The target is an acetyltransferase (GNAT) domain-containing protein from Actinomycetes.

Target sequence: MLRSRATGEFVGDCGLTPQPVDGVMEVEVGYHLRTATQGHGYATEAAAACRDHARYRLGVDRLVAIIHPDNTPSQRVAERIGLSFERATTSGSGDPVHVYAARLA

Starting minibinder sequence: MMSIKWMRLFLKVIKAMRKFDPNKKIKDMSPKELKQLDKEVEKELDKLPDLKEEQKDILEIFRETVKKNPGKTVQETMVALMEDVKKFDASQ

The predicted pose of the binder on its target:
């Protein structure tokens, strides 16, 4: 079950949530890694479906994933669905995070 | 948590607001610029073929959010709008 930090649309094992990042309103994709480390196939399929839903059903032009620097499996999923590392920053709670992003249109 | 229908409406409003300088404070926008902002929001909402009552509701929420946040930039006002829409959604 995917957990969202804010209100979001749920698509399979991923969610889409409006999320301010550094004061900028973004649409965040979140996905659950079903296996501990290397089994990314299911998560990648869910995240890709979520990206496509954002693009084609919601008309989202830009999608982000907010991922802890040490969470390499989540970073790899982001890359597989076409997001690229954009910047390092701090979450609202003060934790270091990486922003992965892509334009969808 | 923002429901799917309110997310659809909110994203249209955000798309309109993104046409304006994100760093300009609401209080620094002229009456003409504010009227144009409102017009762009109406235009984007009208592209949705459904949710016509909810379109009126979010437009009113948007107008109140702008009115009560003159010291915020356009970008900060988008964040405030998210919170105001979430409150409205939760109250229904």
């Amino acid at each position: 079950m995917l957990r969202s930090r804010a209100t979001g649309e749920f698509v399979g094992d991923c969610g889409l949530t409006p999320q301010p990042v550094d004061g900028v309103m973004e649409v965040e994709v979140g996905y659950h890694l079903r296996t501990a480390t290397q089994g990314h196939g299911y998560a990648t399929e869910a995240a890709a479906a979520c990206r496509d839903h954002a693009r084609y059903r919601l008309g989202v032009d830009r999608l982000v994933a907010i991922i802890h620097p040490d969470n390499t499996p989540s970073q790899r999923v982001a890359e597989r669905i076409g997001l690229s590392f954009e910047r390092a920053t701090t979450s609202g709670s003060g934790d270091p995070v990486h922003v992965y992003a892509a334009r969808l249109a | 948590m923002m429901s799917i229908k309110w997310m659809r409406l909110f994203l249209k409003v955000i798309k309109a607001m993104r046409k304006f300088d994100p760093n300009k404070k609401i209080k620094d926008m002229s009456p003409k610029e504010l009227k144009q902002l409102d017009k762009e929001v109406e235009k984007e909402l009208d592209k949705l073929p459904d949710l016509k009552e909810e379109q009126k509701d979010i437009l009113e929420i948007f107008r109140e959010t702008v009115k009560k946040n003159p010291g915020k930039t356009v970008q900060e006002t988008m964040v405030a709008l998210m919170e105001d829409v979430k409150k409205f959604d939760a109250s229904q």

All structures and binding outcomes here are computed predictions, not measurements.

Is the binder swap Q75→R likely to strengthen binding? No, it is probably neutral. Q75, in helix 4, rests against the target's G23 and V24, and arginine does the same. The added charge finds no new partner, and the starting design remains the parent, the best design so far.

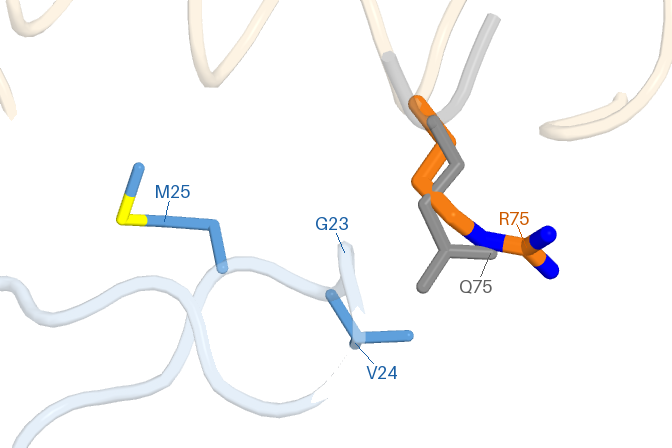
Q75→R beside target G23, V24 and M25, with the old side chain in gray, the new one in orange and target residues in blue. Each close-up shows one of several predicted models, with close polar atoms joined by dashes; only those that persist from model to model count as bonds in the text.

Would V79→E count as an affinity-maturing change? No, it sharply erodes predicted affinity. V79, also in helix 4, sits against target P20, whereas the glutamate candidate cannot be placed reliably on the target. A charged group is presumably a poor match for the nonpolar proline ring.

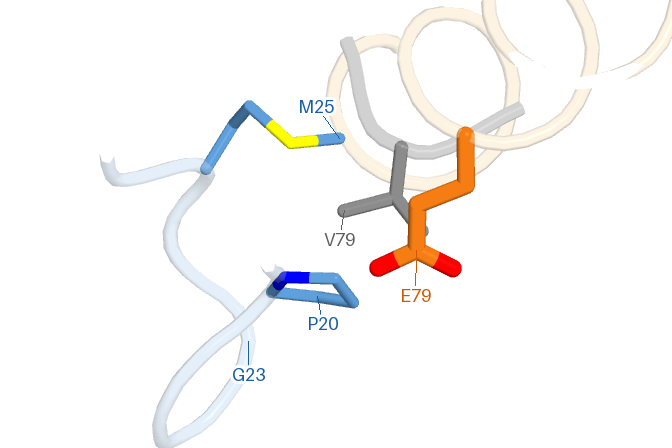
V79→E with target P20, G23 and M25.

What is the binding consequence of F10→Y? Predicted binding is greatly reduced. The binder's F10, in helix 1, lies against target P18 and M25, and with tyrosine no dependable bound arrangement emerges. The only addition is a hydroxyl, which suggests that this spot lacks either the room or a hydrogen-bonding partner for it.

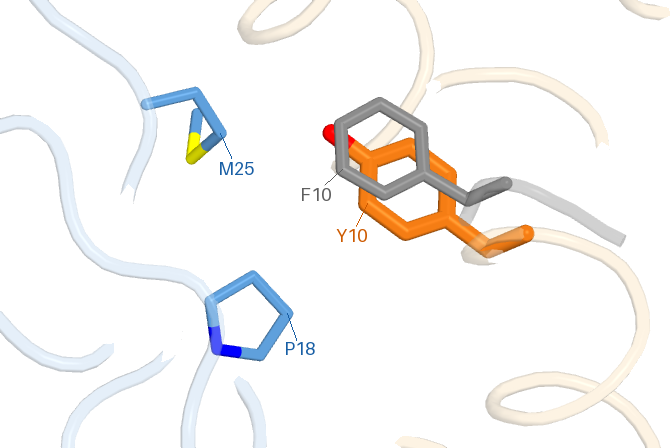
F10→Y with target P18 and M25.

Briefly, what does M78→S do to binding? It has no clear predicted effect. In this parent, M78 of helix 4 only grazes target M25, as does serine, so the long side chain seems to contribute little. The parent is unchanged.

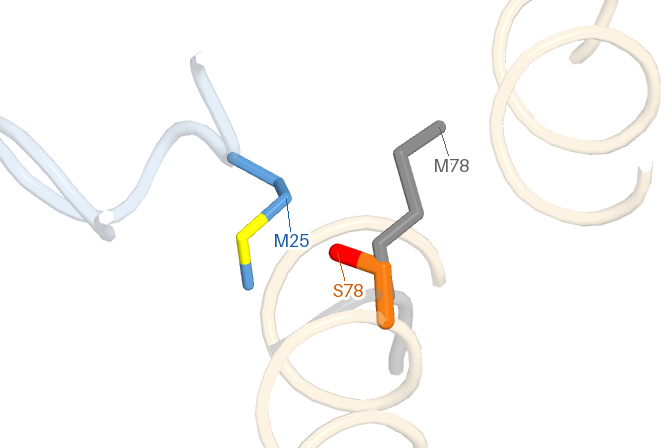
M78→S next to target M25.

Is I4→V likely to strengthen binding? No, it probably makes little difference. Both side chains reach from helix 1 to target E9, so the extra carbon of isoleucine appears dispensable. The swap is not kept.

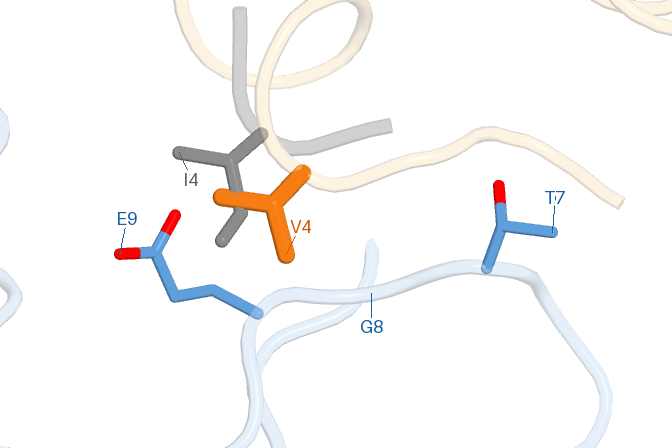
I4→V near target T7, G8 and E9.

Would V79→A mature affinity? No, it is expected to erode it. Valine leans on target P20, but the alanine candidate has no reliably modelled position on the target. Taken with the glutamate result, this suggests that position 79 needs nonpolar bulk, and that merely avoiding charge is not enough.

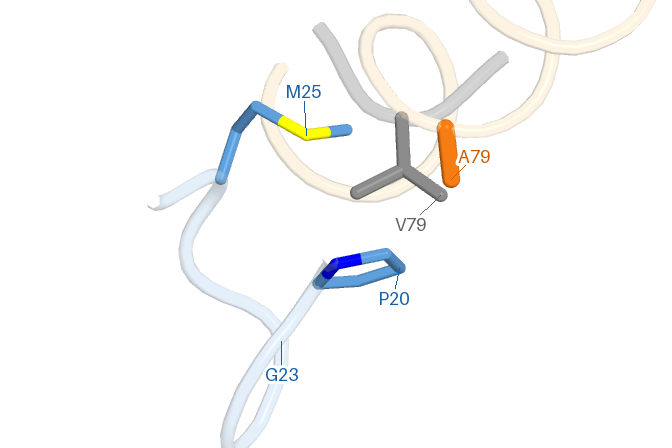
V79→A with target P20, G23 and M25.

What does M82→H mean for binding? Predicted binding is greatly enhanced. M82, in helix 4, contacts target P18, P20 and M25. Histidine gives up P20, keeps the other two and forms a hydrogen bond to the backbone of P18. Proline has no backbone NH, so the ring presumably donates to its carbonyl, adding a directional bond that methionine cannot offer. Elsewhere, binder L11 settles against target L58, and binder M78 against target M25. This candidate becomes the parent.

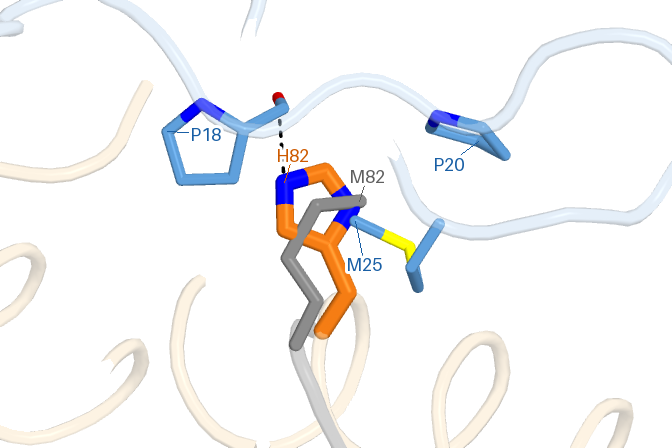
M82→H among target P18, P20 and M25.

In short, how does M78→E affect binding? It improves it in the prediction. Binder M78 now rests on target M25, and glutamate keeps that contact, so the contacts do not explain the gain. Its carbon stem may serve the interface while its charged tip faces water. The swap is carried forward, giving a parent with M82→H + M78→E.

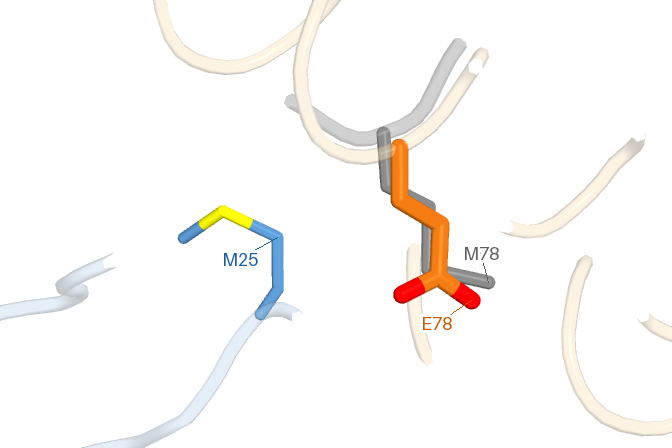
M78→E next to target M25.

Is R8→L likely to strengthen binding? No, it probably weakens it. In the parent, R8 of helix 1 only brushes target L58, while leucine makes fuller contact with it. Closer nonpolar contact is thus no guarantee of a better design. Arginine's charge or its compatibility with water may matter, though the contacts do not show how.

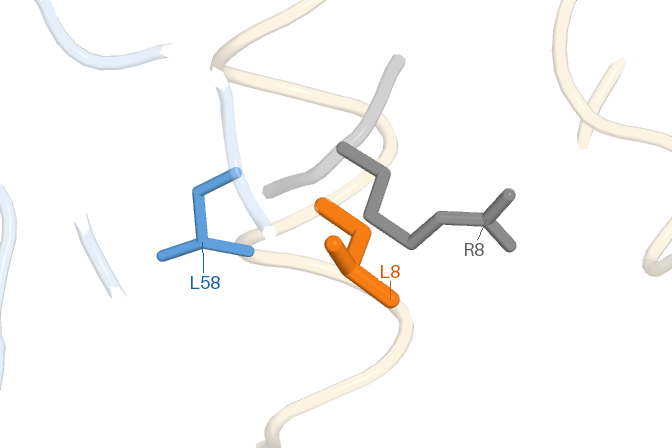
R8→L beside target L58.

Would M1→Q be considered affinity-maturing? No, predicted affinity stays flat. M1, in the loop at the binder's N-terminus, just skims target T17, and glutamine makes no lasting contact. There seems to be little to lose here, and the parent stands.

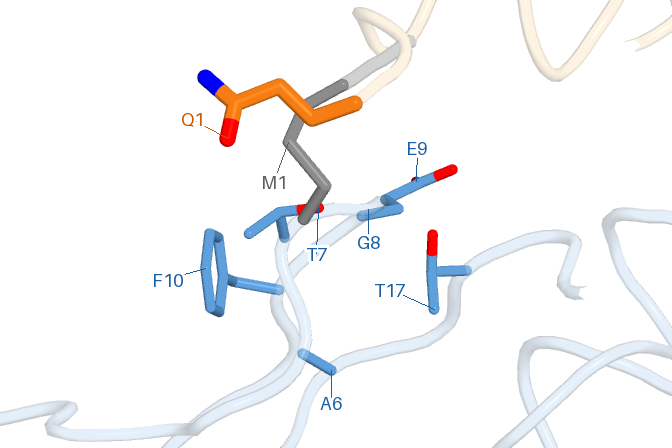
M1→Q near the target's A6, T7, G8, E9, F10 and T17.

What is the binding consequence of R18→E? Modelled binding is reduced. The binder's R18, in helix 1, hydrogen-bonds to the backbone of target M25, whereas glutamate holds no steady contact. Arginine can donate to a backbone carbonyl and a carboxylate cannot, which plausibly explains the loss. Binder M1 gains contact with target A6 and T7, and binder M2 forms a backbone-to-backbone hydrogen bond with target G8, but these do not compensate.

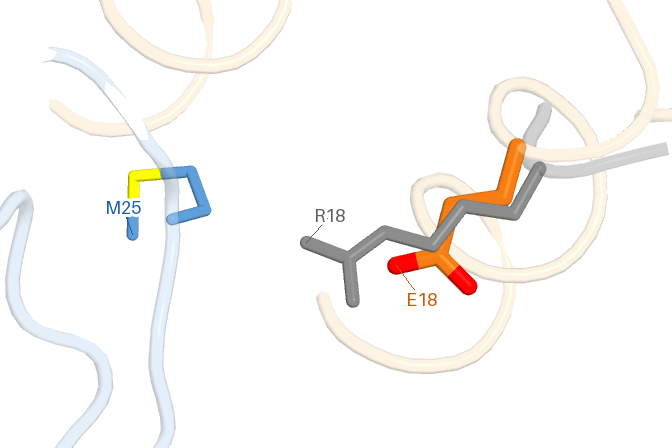
R18→E beside target M25.

Briefly, what does F10→I do to binding? It is predicted to impair it severely. Isoleucine loses the phenyl ring's hold on target P18 and M25, and binder L11 comes away from target L58, although binder I14 picks up contact with target M25. Being hydrophobic is apparently not enough: the shorter, branched side chain probably lacks the ring's reach and flat face.

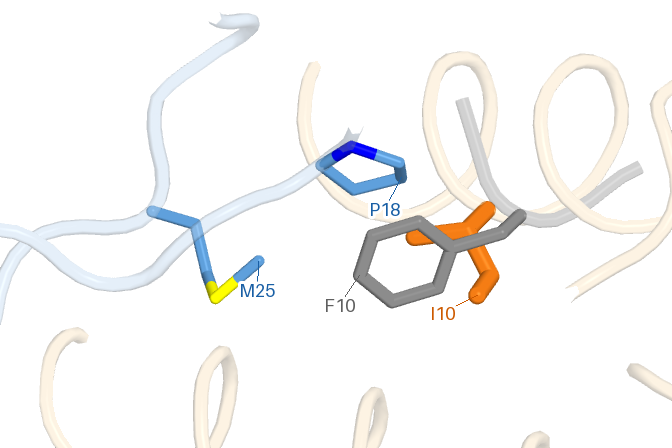
F10→I with target P18 and M25.

Is H82→V likely to strengthen binding? No, it probably weakens it a great deal. Valine still lies against target P18 and M25, but its side chain cannot hydrogen-bond to the P18 backbone. Binder M2, M7 and R8 gain contacts with target P18, T17 and L58, respectively, without rescuing the candidate. This points to the hydrogen bond as an important part of histidine's value.

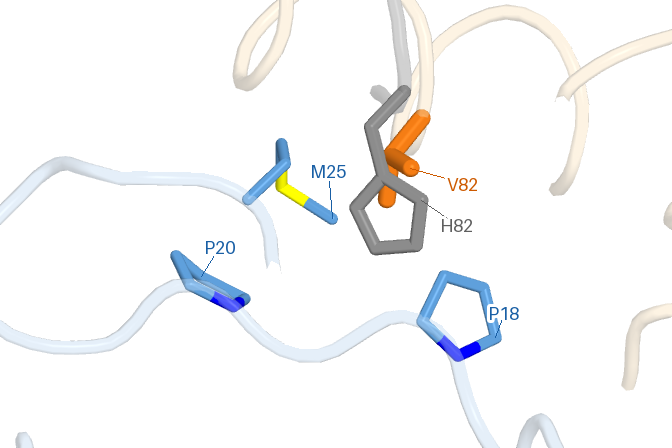
H82→V among target P18, P20 and M25.

Would K15→M mature affinity? No, computed affinity falls steeply. K15, in helix 1, makes only glancing contact with target G59, and methionine is similarly faint against target G59, V60 and D61. Meanwhile, binder H82 loses its close fit against target P18. The damage may therefore be indirect, or may reflect the loss of a positive charge near the acidic D61, but the contacts leave this unsettled.

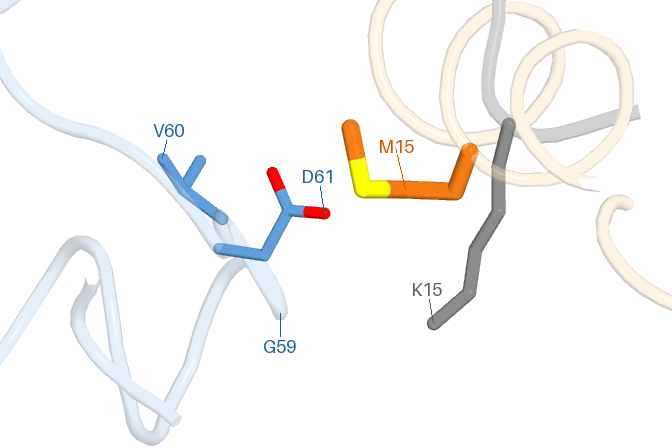
K15→M near target G59, V60 and D61.

What does I4→F mean for binding? Predicted binding is essentially unaltered. In this parent, binder I4 sits against target T7, while phenylalanine meets target E9 instead. Since valine is also neutral, the position seems tolerant of nonpolar side chains of different sizes. The parent keeps isoleucine.

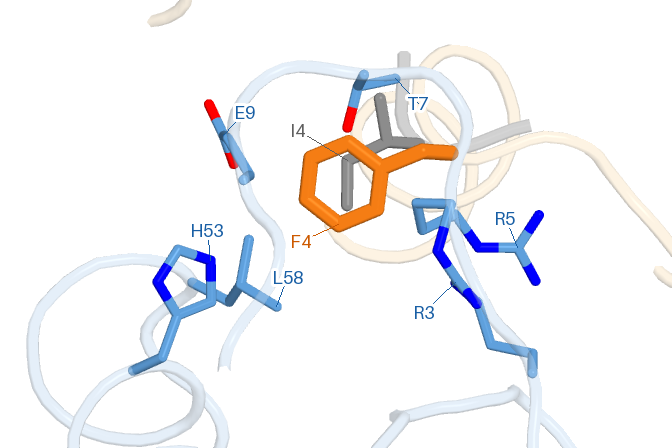
I4→F with target R3, R5, T7, E9, H53 and L58.

In short, how does F10→Q affect binding? It is expected to impair it. Glutamine scarcely reaches target P18 and M25, and binder H82 loses its hydrogen bond to the P18 backbone. Binder R8 gains contact with target L58, and binder I14 with target M25, but not enough to offset this. The phenyl ring probably covers this patch in a way that none of its replacements can. The contacts do not explain why glutamate costs less than tyrosine or isoleucine.

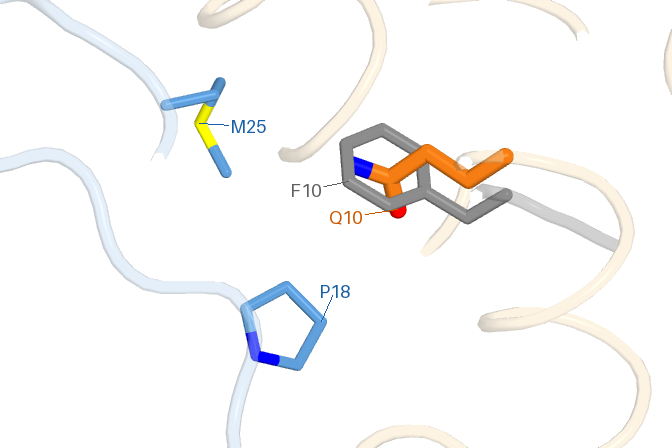
F10→Q with target P18 and M25.

Is H82→M likely to strengthen binding? No, it probably weakens it. Restoring methionine recovers contact with target P20 and keeps P18 and M25, and binder M2 also reaches P18, but the backbone hydrogen bond disappears. Histidine is thus preferred with E78 present too, which supports the inference that this bond is worth more than the extra nonpolar contact.

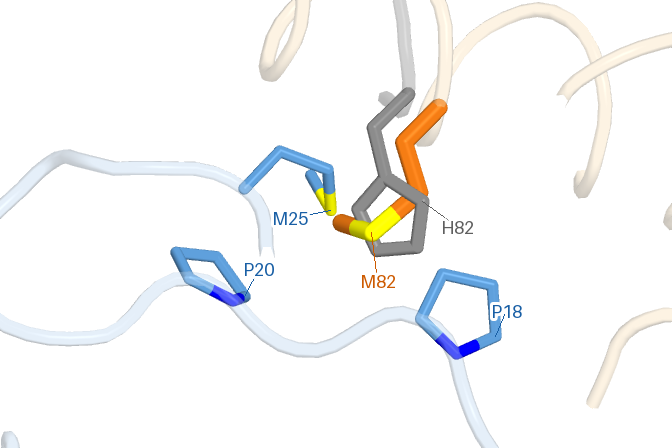
H82→M among target P18, P20 and M25.

The best design overall carries M78→E + M82→H and is predicted to bind far better than the start, with a confidently modelled interface.

Final sequence: MMSIKWMRLFLKVIKAMRKFDPNKKIKDMSPKELKQLDKEVEKELDKLPDLKEEQKDILEIFRETVKKNPGKTVQETEVALHEDVKKFDASQ

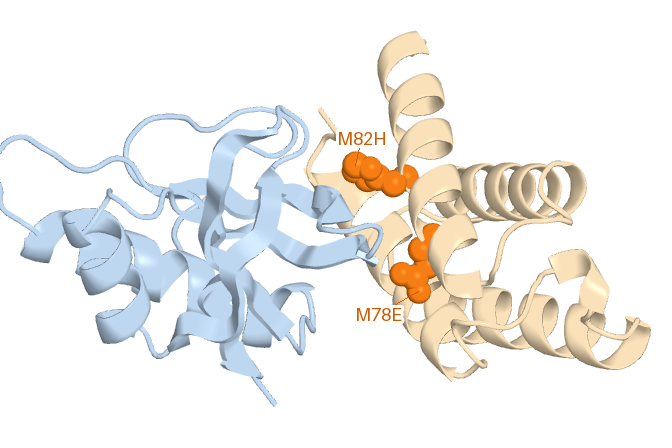
The whole final complex, with the target in pale blue, the binder in pale orange and the changed side chains, E78 and H82, as orange spheres.

What, then, does this target want from a binder? The predictions favor close coverage of the nonpolar patch formed by target P18, P20 and M25, combined with hydrogen bonds to its backbone. From binder helix 1, that means phenylalanine at position 10 over P18 and M25, and arginine at 18 bonding to the M25 backbone. From helix 4, it means valine at 79 against P20 and M25, and histidine at 82, which both covers the patch and bonds to the P18 backbone. Glutamate is favored at 78, beside M25, for reasons that remain unclear. Binder M7 and L11 add contacts with target P18 and L58, respectively, though no swap tests them.

The predictions disfavor replacing the binder's F10, even with tyrosine, shrinking or charging V79, and removing the hydrogen-bond donors at 18 and 82. They also argue against nonpolar replacements for R8 and K15, however lightly these touch the target. Binder positions 1, 4 and 75 tolerate the swaps tried but gain nothing from them.